Mutations in a nanobody against Sporolactobacillus thioredoxin

The target was thioredoxin from Sporolactobacillus: MKAIESVEEFQKVISGPKTVIIKFETTWCPDCKRLNMYVDDIVKDFKFEWFSADRDKFPDLGKDYQVLGIPSLLAFKNGKKTAHLRADDQSPEEIRDYLKTIDA

The starting binder was this nanobody, numbered sequentially along its chain: QVQLVESGGSLVQPGGSLRLSCAASGRTSSVFIMGWFRQAPGKEREFVAAIHTYKGSTNYADSAKGRFTLSRDNTKNTVYLQMNSLKPDDTAVYYCAASLDYNIGTTEEEYDYWGQGTQVTVSS

Co-folded model of the target and the binder:
């Protein structure tokens, strides 16, 4: 999963016509580490574009999109947030249920 | 991109019943939560009830439990708040709210779209 390296890159990747999933996380977060143990299997099963964003590196992005907990999985299409999941206390099956509701 | 329209607010006597409805239109596919808040004169807007549009699970504020029932019609775009045993303390403007957040929230900040409000007055 590619990490976002700048705010400019973030704006570019969310602006496209296809749904992009942004995983907001931090390097120190235990719940983020837990998700990362199985997230690759989830990514493989869903045909979205996937990126990660470090909330500590990009605090204004976290604020602007109301990322109140980590990890969070936000969907974007045409430059707009279209869905939001706080994933810190979600099972792999619950995360898959969320993703099934999102248009590609 | 989502519009919410409330209806059904009215003047009713104490002990009476009233049914509010909220119709959602626009890009509703990622509206995961629909619910109701209310604001009484001189008070802050408070959570009443919400339903998950995919899971069907509900959450009720303590003030609503046992008297109010939130339901959703089979078309998925309209929710109803059945209010029974109404008291003067239930007098408020009732607001429909909707969220792109898959988790049910009970705070205003967790809701992305709001209706114009419908007045409910409980008076003898």

None of these binders was made or assayed, so every structure and binding effect is a prediction.

Phe32Arg, in CDR1, gave a large predicted gain in binding. The phenylalanine had rested against the target's Ala83, Tyr98 and Thr101. Arginine kept the Ala83 contact and hydrogen-bonded to the backbone of Thr82 and to both backbone and side chain of Thr101. Its long reach and several donors probably suited this gap between a strand and the end of a helix. Elsewhere, the binder's Asp101 gained a salt bridge to target Lys81, while its Ser30 and Leu100 lost hydrogen bonds to the backbone of target Thr82 and His84, respectively. This mutant became the incumbent.

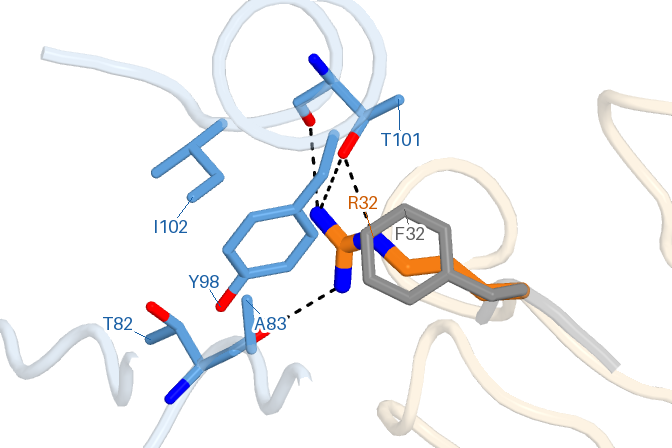
Phe32Arg near Thr82, Ala83, Tyr98 and Thr101, with the old side chain in gray, the new one in orange and target residues in blue. Each close-up shows one of several predicted models, with close polar atoms joined by dashes; a bond that most other predictions lack is treated as absent in the text.

Tyr54Glu, in CDR2, was predicted to weaken binding greatly. The tyrosine had lain against the target's Thr101, and with glutamate the complex could not be modelled reliably. Exchanging a broad ring for a negative charge may have removed useful packing.

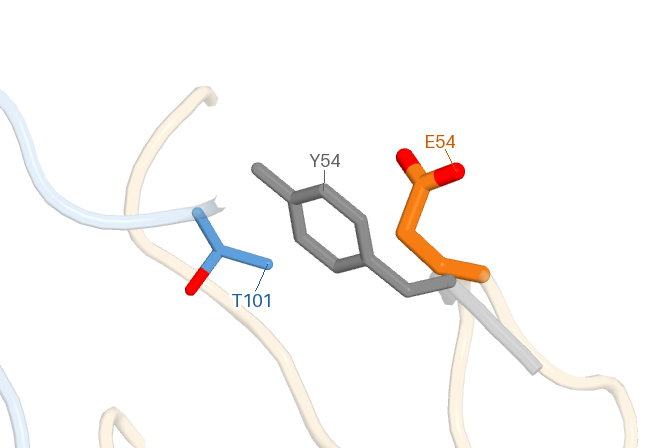
Tyr54Glu beside the target's Thr101.

Asp101Glu, in CDR3, reduced predicted binding. Both acids touched the target's His84, but only aspartate formed the salt bridge with Lys81. The extra methylene presumably moved the charge out of position.

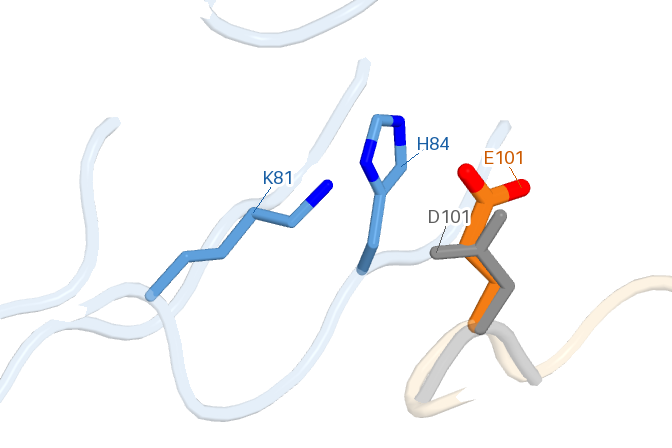
Asp101Glu with target residues Lys81 and His84.

Arg32Gln produced a much poorer predicted binder. No dependable binding arrangement emerged to compare with arginine's bonds to target Thr82 and Thr101. Glutamine can donate hydrogen bonds, but it is shorter and uncharged, and perhaps could not span the same gap.

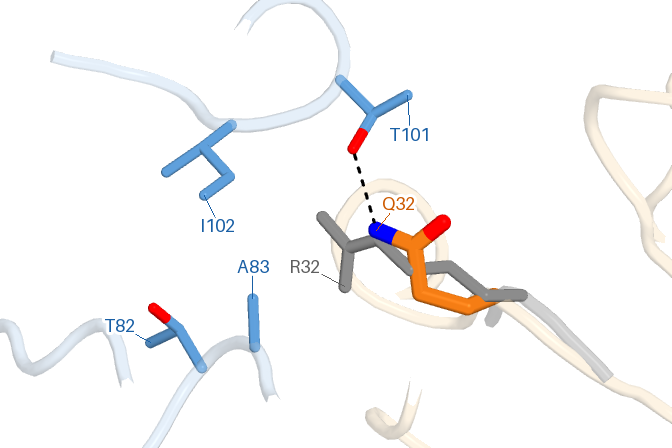
Arg32Gln near the target's Thr82, Ala83 and Thr101.

Asn103Ser, in CDR3, brought a large predicted loss. Asparagine had leaned on the target's Arg86 and hydrogen-bonded to its backbone. The serine mutant's placement was uncertain, though a side chain too short to make that bond would be a plausible cause.

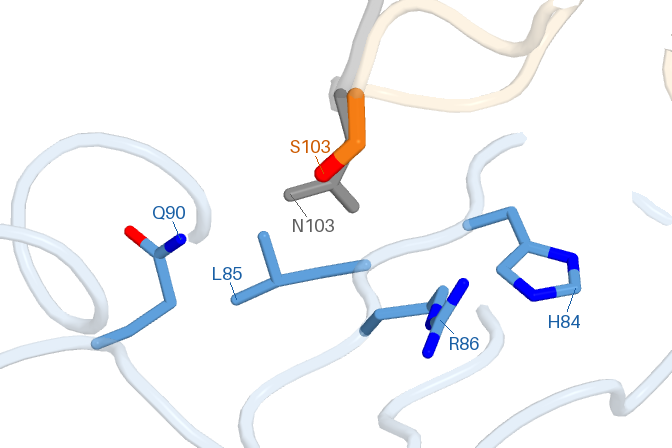
Asn103Ser with His84, Leu85, Arg86 and Gln90 of the target.

With Tyr54His, predicted binding was reduced. Histidine still met the target's Thr101 and the binder's Glu110 picked up a contact with target Leu68, but Arg32 of the binder came away from target Ala83. Since histidine cost less than glutamate, a ring seemed useful here, and the larger tyrosine may have better supported the nearby arginine.

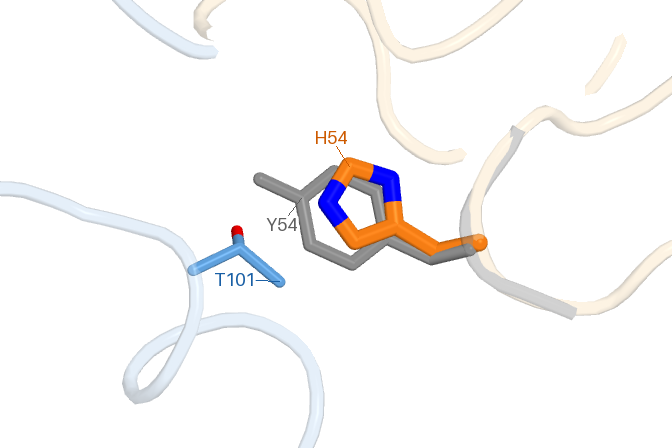
Tyr54His next to target Thr101.

Asp101Tyr improved predicted binding. Tyrosine gave up the salt bridge to the target's Lys81, stayed against His84 and reached the backbone of Gln66 with a hydrogen bond. The binder's Glu110 also formed a salt bridge with target Arg86. A ring tipped with a hydroxyl apparently served this site better than either acid, offering both a packing surface and a longer polar reach. The mutation was carried forward with Arg32.

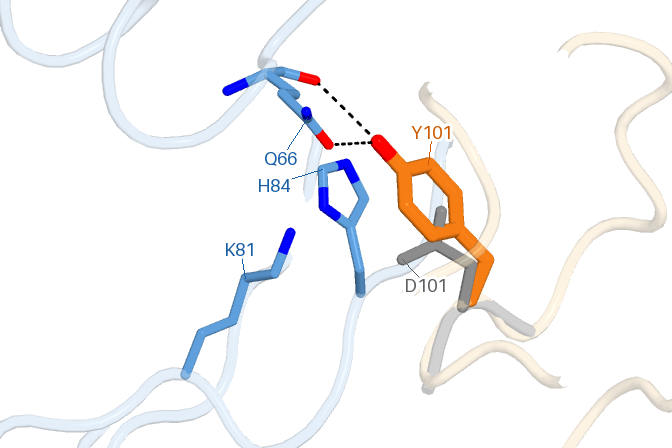
Asp101Tyr among the target's Gln66, Lys81 and His84.

Leu100Asn, in CDR3, sharply reduced predicted binding. In the incumbent, leucine sat against the target's Thr82 and again had its backbone hydrogen bond to His84. Asparagine kept both, touched Ala83 and added a hydrogen bond to the Lys81 backbone. These contacts did not account for the loss, which may have reflected the cost of stripping water from an amide in a place suited to a hydrocarbon.

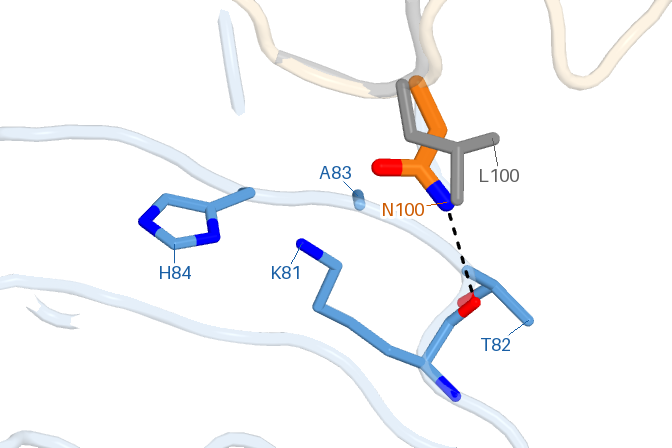
Leu100Asn along target residues Lys81 to His84.

Leu100Tyr was likewise predicted to weaken binding substantially. The ring lay on the target's Thr82 and Ala83, but the backbone bond to His84 disappeared. The binder's Tyr101 traded its bond with target Gln66 for one with Lys81, and its Arg32 lost touch with target Ala83. The bulky ring seemed to have unsettled its neighbours.

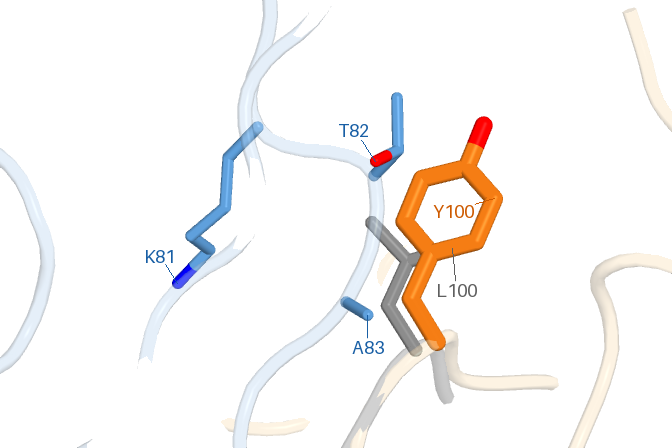
Leu100Tyr beside Lys81, Thr82 and Ala83 of the target.

Asn103Gln caused a large predicted loss. Like asparagine, glutamine contacted the target's Arg86 and bonded to its backbone. The binder's Leu100 now touched target Lys81, while Arg32 slipped off target Ala83. Such modest changes hardly explained the outcome, although fitting a longer amide to the same partner may have strained the loop.

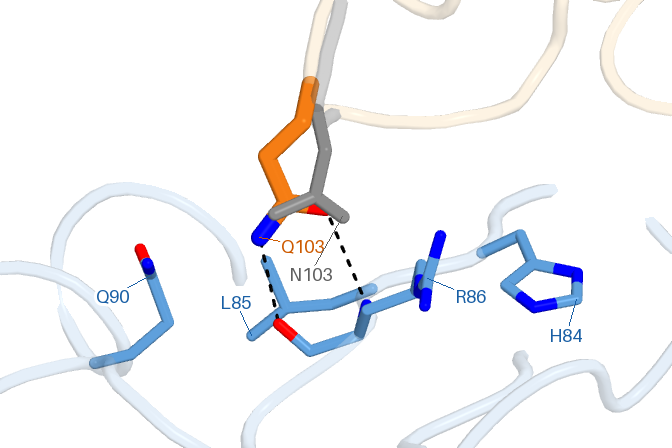
Asn103Gln near the target's His84, Leu85, Arg86 and Gln90.

Asn103Trp also made a far poorer predicted binder. It yielded no trustworthy model of the complex, so the fate of the bond to target Arg86 was unknown. With serine, glutamine and tryptophan all faring badly, the site appeared to need asparagine's particular length and polar group.

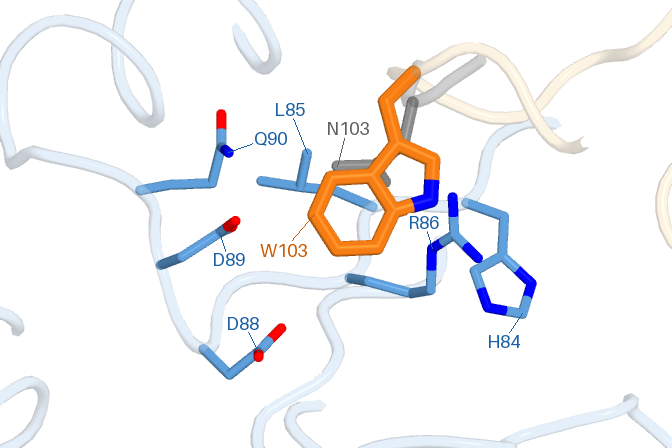
Asn103Trp laid onto the earlier design's pose, near target Arg86, Asp88, Asp89 and Gln90.

Leu100Ile was predicted to strengthen binding. Where leucine had packed on the target's Thr82, isoleucine covered Lys81, Thr82 and Ala83, though without the backbone bond to His84. The binder's Tyr101 let go of the backbone of target Gln66 but bonded to that residue's side chain. Branching closer to the main chain probably fitted the nonpolar surface more snugly against this strand. The mutant, which retained Arg32 and Tyr101, became the incumbent.

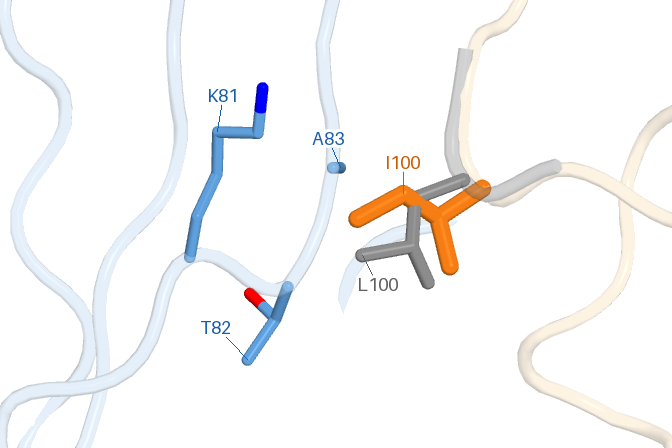
Leu100Ile against target Lys81, Thr82 and Ala83.

Ile100Met reduced predicted binding markedly. Methionine touched the target's Lys81 and Thr82 and restored the backbone bond to His84, but missed Ala83. The binder's Tyr101 switched back to the backbone of target Gln66, and its Tyr102 lost contact with target Asp97. Hydrophobicity alone seemed insufficient, perhaps because a flexible, unbranched chain held the loop less firmly.

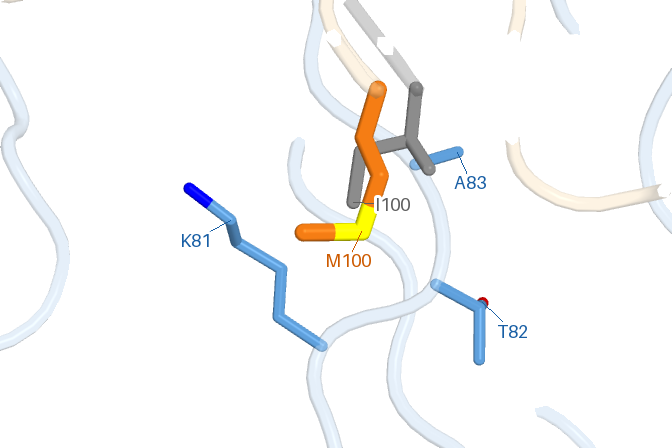
Ile100Met with the target's Lys81, Thr82 and Ala83.

The reversion Tyr101Asp gave a predicted loss. Aspartate stayed on the target's His84 but neither bonded to Gln66 nor recovered its earlier salt bridge with Lys81. The binder's Tyr102 left target Asp97 and Thr101, and Glu110 lost its salt bridge to target Arg86. That salt bridge had arrived with the tyrosine, suggesting that the ring helped position other parts of CDR3.

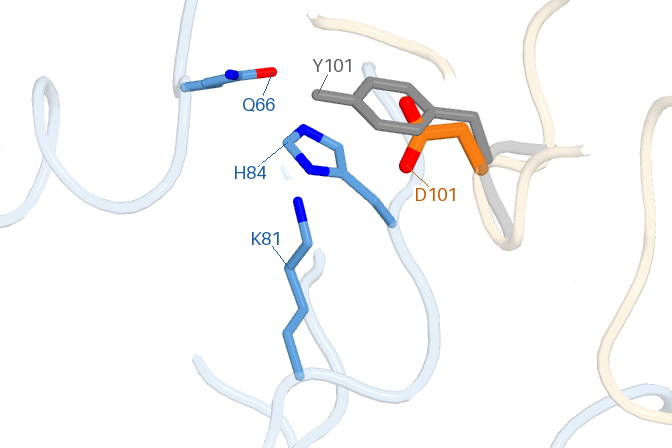
Tyr101Asp near Gln66, Lys81 and His84 of the target.

Arg32Leu was predicted to weaken binding severely. In place of arginine's hydrogen bonds to the target's Thr82 and Thr101 and its packing on Ala83, leucine only grazed Thr101. The binder's Tyr101 also lost its bond to target Gln66. Taken with phenylalanine and glutamine, this implied that the site rewarded length and hydrogen-bond donors together.

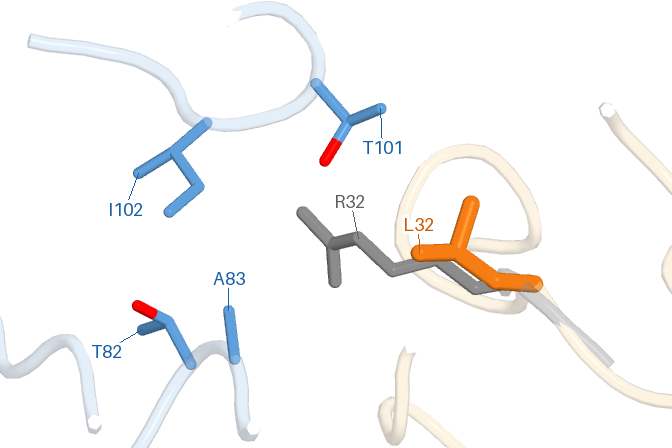
Arg32Leu beside target residues Thr82, Ala83 and Thr101.

Ile100Thr led to a large predicted loss. Threonine made the backbone bond to the target's His84 and touched Thr82, but no longer covered Lys81 or Ala83. The binder's Tyr101 lost its bond to target Gln66, and Tyr102 parted from target Asp97 and Thr101. Threonine branches as isoleucine does, so its smaller size and polar hydroxyl were the likely drawbacks.

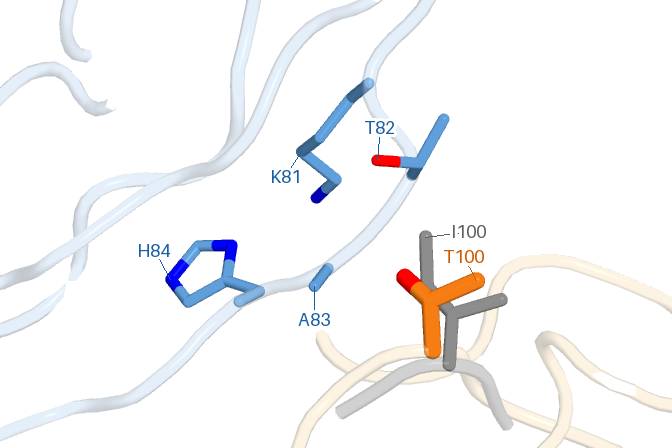
Ile100Thr along the target strand from Lys81 to His84.

The best design overall carried Phe32Arg/Leu100Ile/Asp101Tyr. It was a far better predicted binder than the starting nanobody, and its interface was modelled with confidence.

Its sequence was: QVQLVESGGSLVQPGGSLRLSCAASGRTSSVRIMGWFRQAPGKEREFVAAIHTYKGSTNYADSAKGRFTLSRDNTKNTVYLQMNSLKPDDTAVYYCAASIYYNIGTTEEEYDYWGQGTQVTVSS

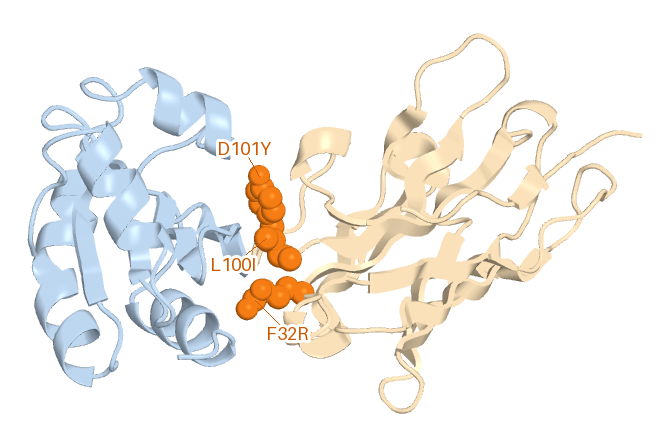
The whole final complex, with the target in pale blue, the binder in pale orange and the side chains that differ from the start as orange spheres.

The predictions favored a binder that followed the target's strand from Lys81 to Arg86 while also meeting the helix bearing Asp97, Tyr98 and Thr101. At binder position 32 they favored arginine, linking target Thr82 and Thr101, and at 54 a large aromatic ring against Thr101. Position 100 did best with a branched hydrocarbon, especially isoleucine, over target Lys81 to Ala83. Position 101 preferred tyrosine, lying on target His84 and reaching Gln66, and 103 preferred asparagine, bonded to the backbone of target Arg86. The binder's Tyr102 paired its backbone with target His84 and packed on Leu85 and the helix, while Glu110 formed a salt bridge with target Arg86, but neither was mutated, so their preferences remained untested.

The predictions disfavored shorter or nonpolar side chains at 32, an acid or smaller ring at 54, polar, aromatic or unbranched residues at 100, acids at 101 and every replacement tried at 103. Extra hydrogen bonds were a poor guide on their own: asparagine, methionine and threonine at 100 all made the backbone bond to target His84 that isoleucine lacked, yet each gave a much poorer predicted binder.